Fitting an antibody to the acidic and aromatic surface of VacJ

A protein surface that mixes carboxylates with aromatic rings sets a binder two tasks. Nonpolar groups favor being covered, while charged side chains and exposed backbone need polar partners to replace the water they lose. The site considered here, on VacJ from Marinilabiliales, presents all of these close together. The binder is an antibody Fv, and every structure and binding effect described is inferred by computation, not observed in an experiment.

The target sequence, which may be one domain of the protein, is: MLNTINRDALIIIPKQPLLDWVNYIYPEAPVTMESLGKHDHGNVYLIPETDHPDDALNYLRKNMELYFETELFDWCTDDKLWPKPLTWELFERWFDYSIQSVVVDMAKGPIMKDEY

The starting antibody is: VH: EVQLVESGGGLVQPGGSLRLSCAASGFTLKNYHMHWVRQAPGKGLEWVAYILSRTGVTSYADSVKGRFTISADTSKNTAYLQMNSLRAEDTAVYYCARNLITPNGGRPRYHAFDFAYWGQGTLVTVSS VL: DIQMTQSPSSLSASVGDRVTITCRASQSISNALAWYQQKPGKAPKLLIYSASTLQSGVPSRFSGSRSGTDFTLTISSLQPEDFATYYCQQALKTPTTFGQGTKVEIK

Predicted complex (target, then binder):
Amino acid sequence: MLNTINRDALIIIPKQPLLDWVNYIYPEAPVTMESLGKHDHGNVYLIPETDHPDDALNYLRKNMELYFETELFDWCTDDKLWPKPLTWELFERWFDYSIQSVVVDMAKGPIMKDEY
Amino acid sequence: EVQLVESGGGLVQPGGSLRLSCAASGFTLKNYHMHWVRQAPGKGLEWVAYILSRTGVTSYADSVKGRFTISADTSKNTAYLQMNSLRAEDTAVYYCARNLITPNGGRPRYHAFDFAYWGQGTLVTVSS
Amino acid sequence: DIQMTQSPSSLSASVGDRVTITCRASQSISNALAWYQQKPGKAPKLLIYSASTLQSGVPSRFSGSRSGTDFTLTISSLQPEDFATYYCQQALKTPTTFGQGTKVEIK
Repeated sequence: MLNTINRDALIIIPKQPLLDWVNYIYPEAPVTMESLGKHDHGNVYLIPETDHPDDALNYLRKNMELYFETELFDWCTDDKLWPKPLTWELFERWFDYSIQSVVVDMAKGPIMKDEY
Repeated sequence: EVQLVESGGGLVQPGGSLRLSCAASGFTLKNYHMHWVRQAPGKGLEWVAYILSRTGVTSYADSVKGRFTISADTSKNTAYLQMNSLRAEDTAVYYCARNLITPNGGRPRYHAFDFAYWGQGTLVTVSS
Repeated sequence: DIQMTQSPSSLSASVGDRVTITCRASQSISNALAWYQQKPGKAPKLLIYSASTLQSGVPSRFSGSRSGTDFTLTISSLQPEDFATYYCQQALKTPTTFGQGTKVEIK
């Protein structure tokens, strides 16, 4: 009945500095931490399963630019408006994150990827 | 109601200059990517340039770099395309366009290069 | 620069037909693909953005899909008002580029 998957869940949530940047880009519709909503205010990424929490963090640090760019693109598609350079120090100021090692698939049927 | 109205097109000789205007209403122009897109008679669409006037960020297609200048007068809510050293291949209908912002459930997304609103176009003919 | 190769150049179809137009990017553009409709003498109209999301006010007979760098616009049941030229556009980065267009003619 309960099925775990061979992935960790990386959750990335905006912090105030990211929202300040968003509101600078388009000030006509200000976003606040409250306006993000109570239960859908971060992205979840399925990442390769790791044996230890330190390995999961190292994976994120190694691939940080990819996730930072993905988050920025989600808000604004013009990369000339993105902060530069994209550093780990900046990432930690702009986002909260958590990595969960137990991911249980409670749905029937296979996971579908929306690439088709 | 968002409206974009281009003006300033006409007949000009090669090497000449022309300034196009894009008068915007229904939104504050300085807060959006304003684009120029052109279409030669019977041909497809070619992006020319953009400006985000609140930040001063601009970009140009290689075919017009050094010859065209995009600008805006935010007090008039109007974007401009200054076209210098015009060539026959610059003959086209010139459209201005505004980018797209989607609400995405309280998490708006700024789509800089999706052209949600277009003007009617203004014809520029470069001919001897 | 990212090149967009659109096919076919033109097609003829009857009212009620399912019409498919394809567009291929020369490199990965993720889902940053828009579709436009243009009628003679008029400005283009945005139909679809982000490969598959319908712009507000666009009829549900229009749909978009992606497979890698291949993108498809489908009109499920062609209507007389769908006679137009259709363009794809990579909306990822500058210079943003368009396909050559597909002229759809009603038989």

Antibody residues carry the prefix H: for the heavy chain or L: for the light chain, and residues without a prefix belong to the target. Numbering runs sequentially along each chain and follows no antibody scheme. Each round makes one change to the baseline, the best design so far.

Round 1 makes the change H:Y110F in CDR-H3. H:Tyr110 rests against Ile25, Tyr26 and Cys76, and its backbone hydrogen bonds with those of Trp75 and Thr77. In this variant, predicted recognition of the target is intact, and the baseline stands. Phenylalanine keeps all these contacts, which suggests that the hydroxyl adds little. Elsewhere, H:Thr55 reaches Leu81 and H:Ser59 loses its hydrogen bond to Lys80.

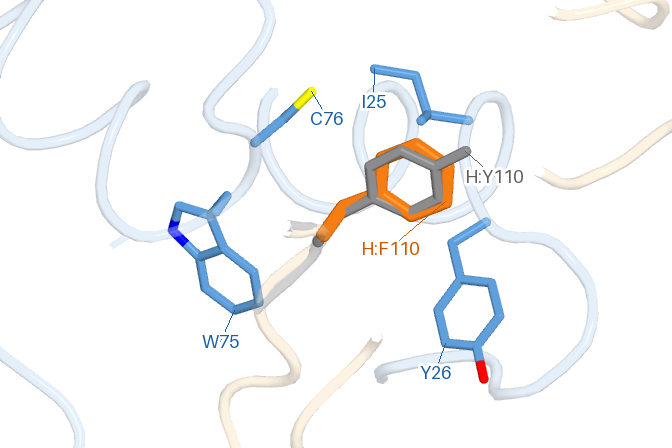
H:Y110F, with the old side chain in gray, the new one in orange, and target residues Ile25, Tyr26, Trp75 and Cys76 in blue. Only one of the repeated predictions is pictured each time, with dashes for its possible hydrogen bonds; only those that persist from model to model count as bonds in the text.

Round 2 tests H:Y50W in CDR-H2, where H:Tyr50 hydrogen bonds to Asp78. With tryptophan here, the antibody is predicted to bind far more loosely, and the change is dropped. The indole lies against Lys80 and makes no bond to Asp78, while contacts from other residues to Tyr24, Glu28 and Lys80 disappear. The larger ring probably cannot place a donor where the carboxylate needs one.

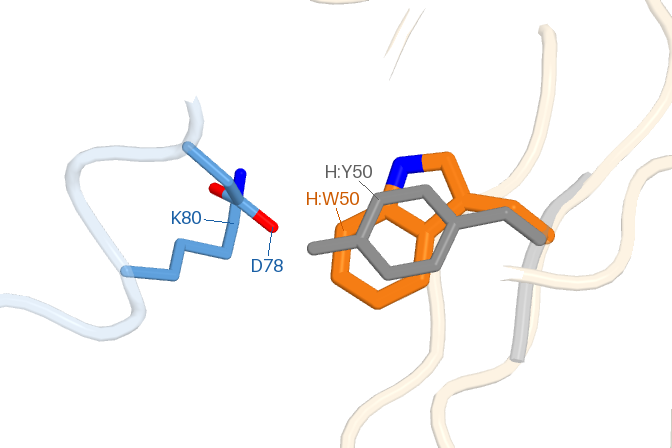
H:Y50W, shown with target Asp78 and Lys80.

Round 3 introduces H:H33Y in CDR-H1. H:His33 sits against Asp78 and also hydrogen bonds to it. The substitution sharply reduces predicted affinity and is set aside. No reliable arrangement of the complex emerges, so the new contacts are unknown. Tyrosine can donate a hydrogen bond too, but it may be too long for the space that histidine occupies.

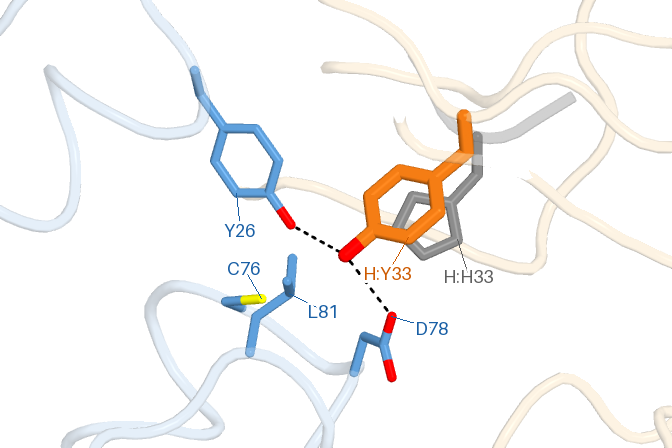
H:H33Y, shown with target Tyr26, Cys76, Asp78 and Leu81.

Round 4 makes the change H:N31P in CDR-H1. H:Asn31 touches Pro27 and Glu28 and hydrogen bonds to the latter. Modelled recognition is much poorer in this variant, so asparagine stays. Proline retains only the contact with Pro27, and the neighboring H:Tyr32 also lies less closely against Glu28. Proline has no hydrogen bond donor and restricts the backbone, and either property could spoil the approach to this acidic residue.

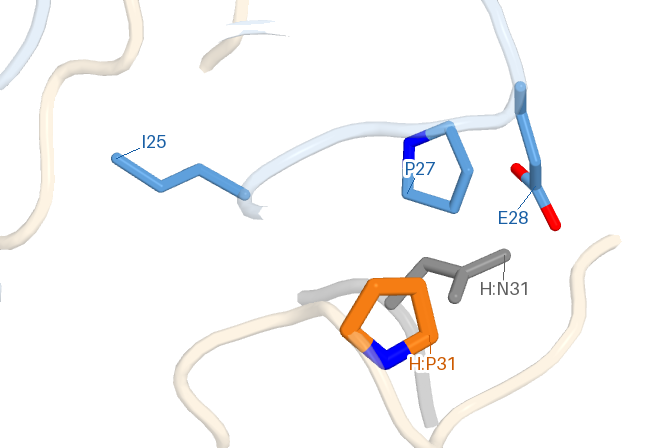
H:N31P, shown with target Ile25, Pro27 and Glu28.

Round 5 turns to CDR-L3 with L:L92Y. L:Leu92 lies against Phe73, which belongs to a target helix. The changed antibody is predicted to bind more tightly and becomes the baseline. Tyrosine meets the same phenylalanine, and the backbone of H:Thr58 gains a hydrogen bond to Lys80. A broad aromatic ring may cover Phe73 better than leucine does, although the distant adjustment could also contribute.

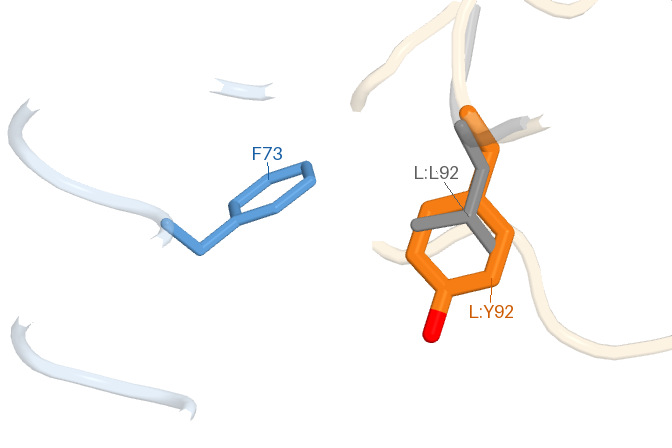
L:L92Y, shown with target Phe73.

Round 6 tests H:N104Y at a CDR-H3 position that has no persistent contact with the target. The substitution reduces computed affinity and is not kept. Tyrosine finds no lasting partner either, while L:Ala32 gains contact with Phe73 and H:Ser59 loses its bond to Lys80. These contacts do not clearly explain the result, and an effect on the shape of the loop is one possibility.

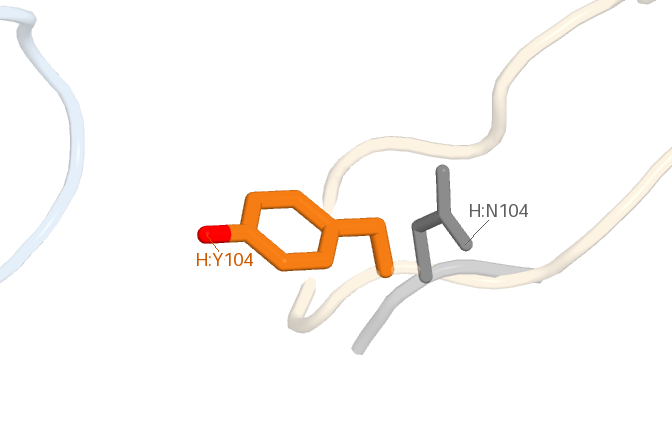
H:N104Y, with no target residue near enough to be drawn.

Round 7 introduces H:R109K in CDR-H3. H:Arg109 touches Phe73 and Asp74 and hydrogen bonds to the backbone of Phe73. In the lysine variant, predicted recognition is better, and the change joins L:L92Y in the baseline. Lysine keeps only the contact with Asp74, so no added contact accounts for the gain. Its slimmer tip may fit more easily while holding a positive charge near the aspartate.

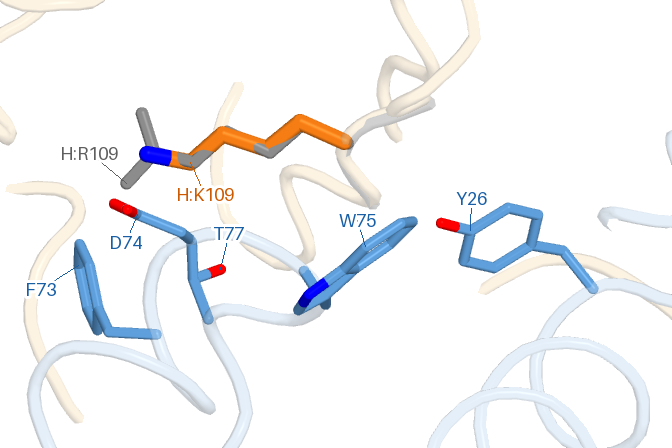
H:R109K, shown with target Tyr26, Phe73, Asp74, Trp75 and Thr77.

Round 8 makes the change H:R54Y in CDR-H2. H:Arg54 rests against Pro27 and hydrogen bonds to the backbone of Tyr24 and Ile25, at the end of a helix. With tyrosine, the antibody is expected to bind more loosely, so arginine remains. The ring touches only Tyr24, and the backbone bonds are gone. A helix end exposes carbonyl groups, which a rigid ring is probably poorly placed to satisfy.

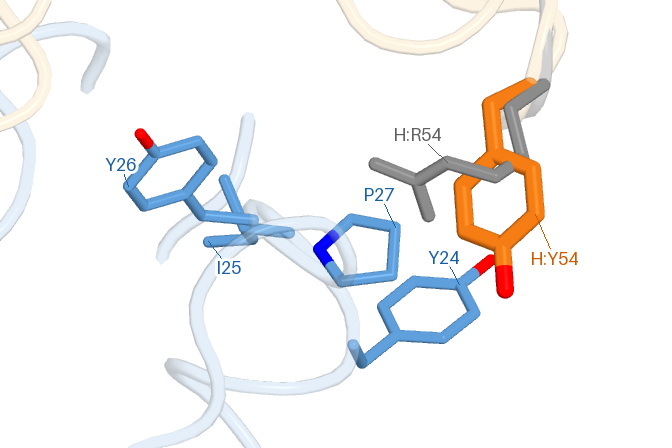
H:R54Y, shown with target Tyr24, Ile25, Tyr26 and Pro27.

Round 9 tests L:A32Q in CDR-L1, where L:Ala32 only grazes Phe73. The substitution is neutral with respect to predicted affinity, and the baseline is unchanged. Glutamine is long enough to lie against the ring. The benefit of that contact may be offset by the cost of ordering a flexible, polar side chain.

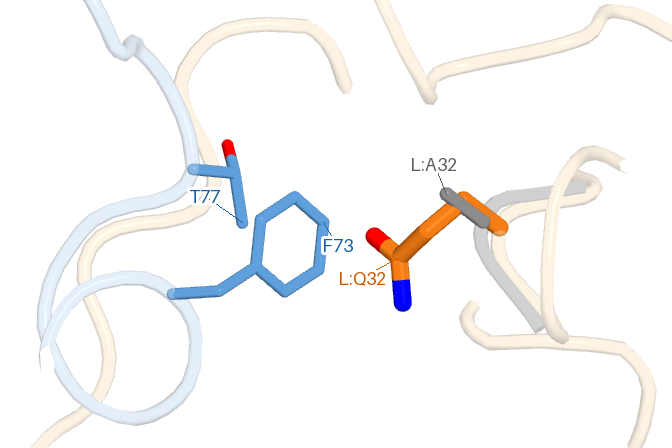
L:A32Q, shown with target Phe73 and Thr77.

Round 10 returns to H:Arg54, with its backbone partners Tyr24 and Ile25 and its contact with Pro27, for the change H:R54S. Modelled recognition is intact, and the baseline stands. Serine hydrogen bonds to the backbone of Ile25 and still touches Pro27. Elsewhere, contacts form with Tyr26 and Asp78, while H:Asn31 releases Pro27 and H:Tyr32 releases Glu28. Comparison with tyrosine suggests that reaching the target backbone matters more here than size or charge.

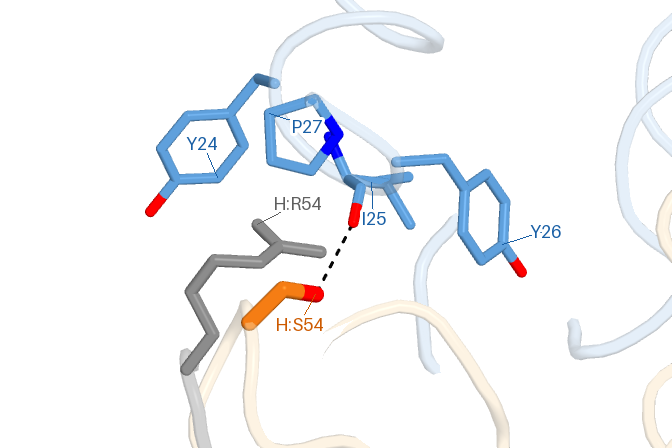
H:R54S, shown with target Tyr24, Ile25, Tyr26 and Pro27.

Round 11 introduces H:Y32F in CDR-H1. H:Tyr32 lies against Glu28 and hydrogen bonds to it. The variant is predicted to bind about as well as the baseline and is not adopted. Phenylalanine gives up the bond but touches both Glu28 and Tyr26, and L:Ala32 settles against Phe73. The hydroxyl seems dispensable, perhaps because the added nonpolar contact compensates.

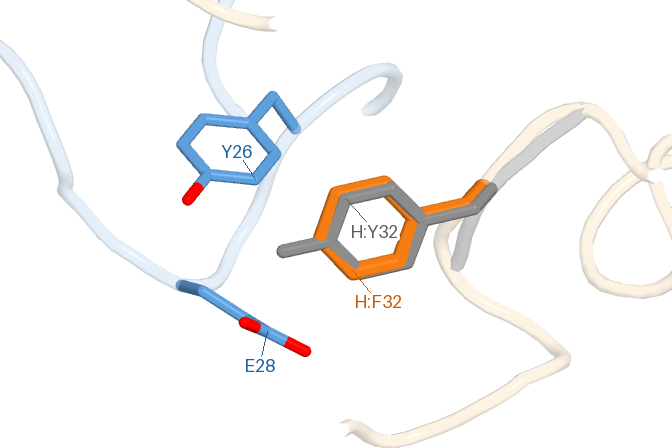
H:Y32F, shown with target Tyr26 and Glu28.

Round 12 makes the change L:S30Q in CDR-L1, where L:Ser30 has only glancing contact with Tyr116, the last residue of the target sequence. The substitution leaves computed affinity about the same, so serine stays. Glutamine also just brushes Tyr116, and its extra length apparently finds no partner at this edge of the site.

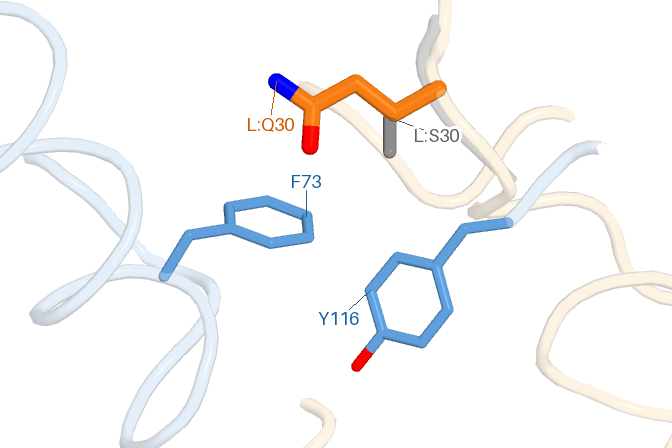
L:S30Q, shown with target Phe73 and Tyr116.

Round 13 tests H:R54K, again replacing the arginine that touches Pro27 and bonds to the backbone of Tyr24 and Ile25. Predicted recognition is preserved, and the baseline holds. Lysine keeps these hydrogen bonds and lies along Tyr24 and Ile25 instead of Pro27, while H:Asn31 loses some contact with Glu28. Arginine, serine and lysine all reach the backbone, which plausibly explains why they perform alike and tyrosine falls behind.

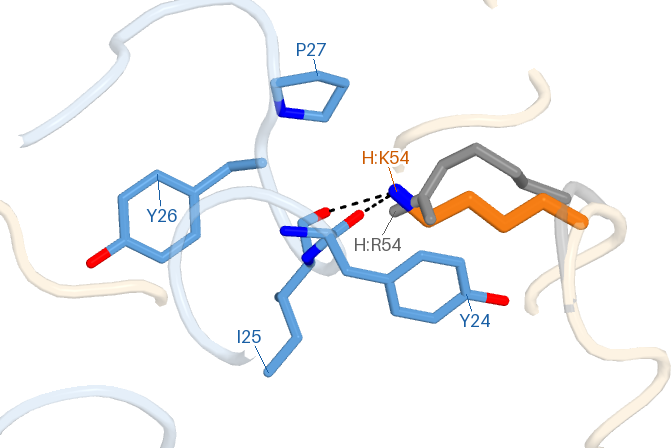
H:R54K, shown with target Tyr24, Ile25, Tyr26 and Pro27.

Round 14 introduces L:N31S in CDR-L1, where L:Asn31 rests against Tyr116. With serine, the antibody is expected to bind much as the baseline does, and the change is not carried forward. The old contact gives way to a hydrogen bond with the backbone of Tyr116. At a probably mobile chain end, such a bond may be worth little more than the water it displaces.

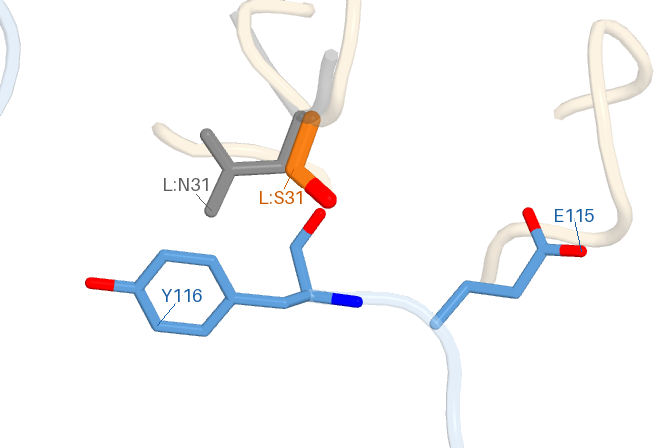
L:N31S, shown with target Glu115 and Tyr116.

Round 15 makes the change H:Y110I, replacing the ring that meets Ile25, Tyr26 and Cys76 while its backbone pairs with Trp75 and Thr77. The substitution enhances predicted affinity and enters the baseline. Isoleucine keeps these contacts and adds a backbone hydrogen bond to Thr77. Nearby, H:Tyr32 bonds to Tyr26, the backbone of H:Arg54 bonds to Tyr24, and H:Thr55 moves from Tyr24 to Leu81. Since phenylalanine was neutral, the gain probably comes from shape: a compact, beta-branched side chain favors an extended backbone and may let the loop seat more closely.

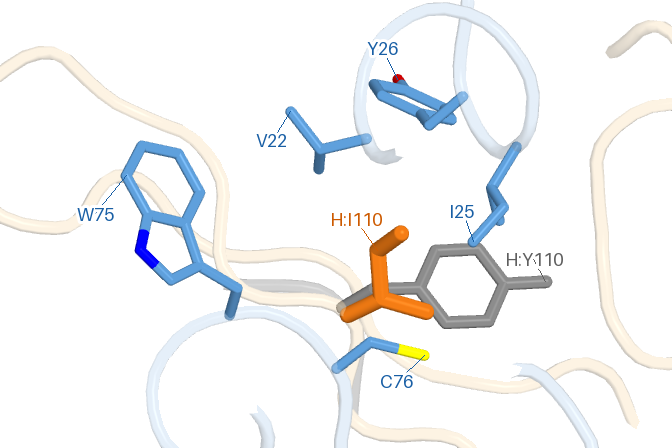
H:Y110I, shown with target Val22, Ile25, Tyr26, Trp75 and Cys76.

Round 16 tests H:G106Y in CDR-H3, where H:Gly106 makes only faint contact with His39. Computed recognition is intact, and glycine is retained. Tyrosine engages His39 no more firmly, which suggests that the position has room for a ring but little for it to cover.

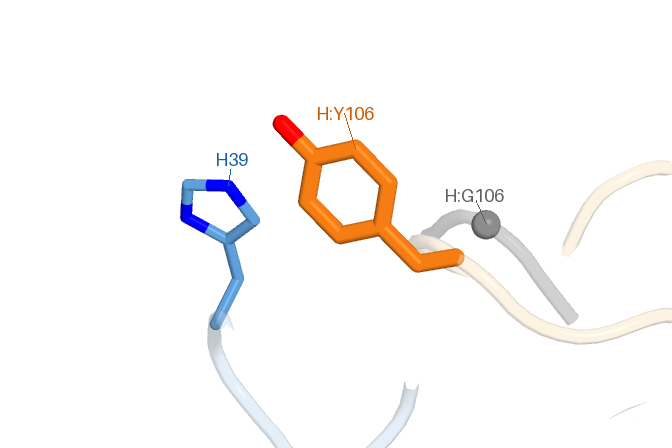
H:G106Y, shown with target His39.

Round 17 introduces H:N31S, replacing the asparagine that touches Pro27 and Glu28 and hydrogen bonds to the glutamate. The variant is predicted to bind about as tightly as the baseline, which stays in place. Serine keeps the bond to Glu28 and touches Tyr26 instead of Pro27, although H:Tyr32 loses its hold on Glu28. Set beside proline, this suggests that a small donor on an unconstrained backbone is sufficient.

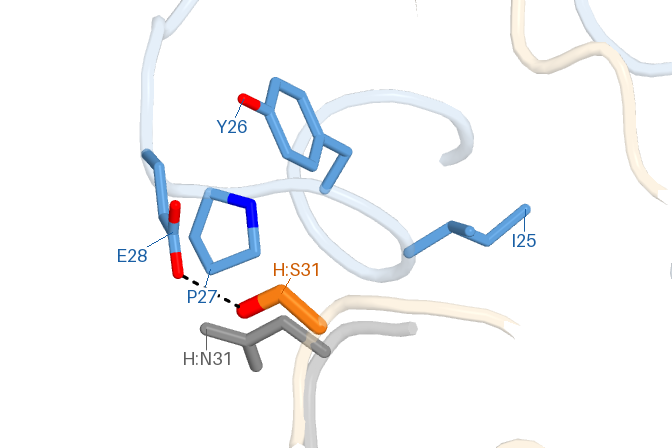
H:N31S, shown with target Ile25, Tyr26, Pro27 and Glu28.

The best design overall is L:L92Y/H:R109K/H:Y110I. It is predicted to bind far better than the starting antibody, and its interface is modelled with confidence.

Its sequence is: VH: EVQLVESGGGLVQPGGSLRLSCAASGFTLKNYHMHWVRQAPGKGLEWVAYILSRTGVTSYADSVKGRFTISADTSKNTAYLQMNSLRAEDTAVYYCARNLITPNGGRPKIHAFDFAYWGQGTLVTVSS VL: DIQMTQSPSSLSASVGDRVTITCRASQSISNALAWYQQKPGKAPKLLIYSASTLQSGVPSRFSGSRSGTDFTLTISSLQPEDFATYYCQQAYKTPTTFGQGTKVEIK

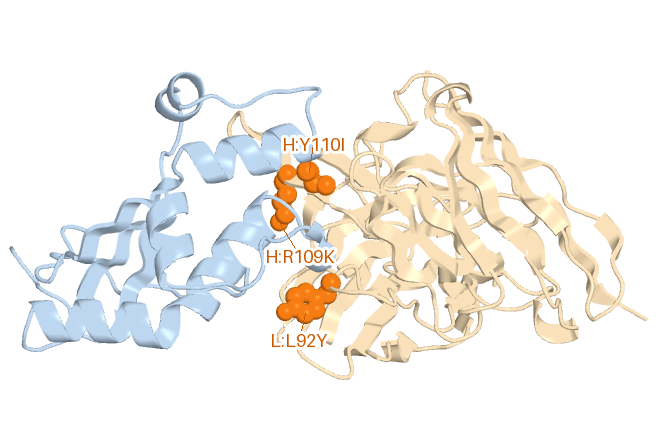
The final complex, with the target in pale blue, the antibody in pale orange, and side chains that differ from the start as orange spheres.

For this target, the predictions favor a CDR-H3 that pairs its backbone with Trp75 and Thr77 and sets a compact hydrophobic side chain, H:Ile110, against Ile25, Tyr26 and Cys76. Beside Asp74 they prefer H:Lys109 to arginine. H:Arg107 forms a salt bridge to the same aspartate in the final model, though its contribution is untested. On the light chain, Phe73 is better served by the aromatic H-bond-capable ring of L:Tyr92 than by leucine, even though its modelled contact is nonpolar.

Around this core, the predictions favor accurately placed hydrogen bond donors: H:His33 and H:Tyr50 for Asp78, asparagine or serine at H:31 for Glu28, and arginine, lysine or serine at H:54 for the helix end at Tyr24 and Ile25. They argue most strongly against larger rings at H:33 and H:50 and proline at H:31, and also against tyrosine at H:54 and H:104. The changes tried at L:30, L:31, L:32, H:32 and H:106 are tolerated, but bring no predicted gain in affinity.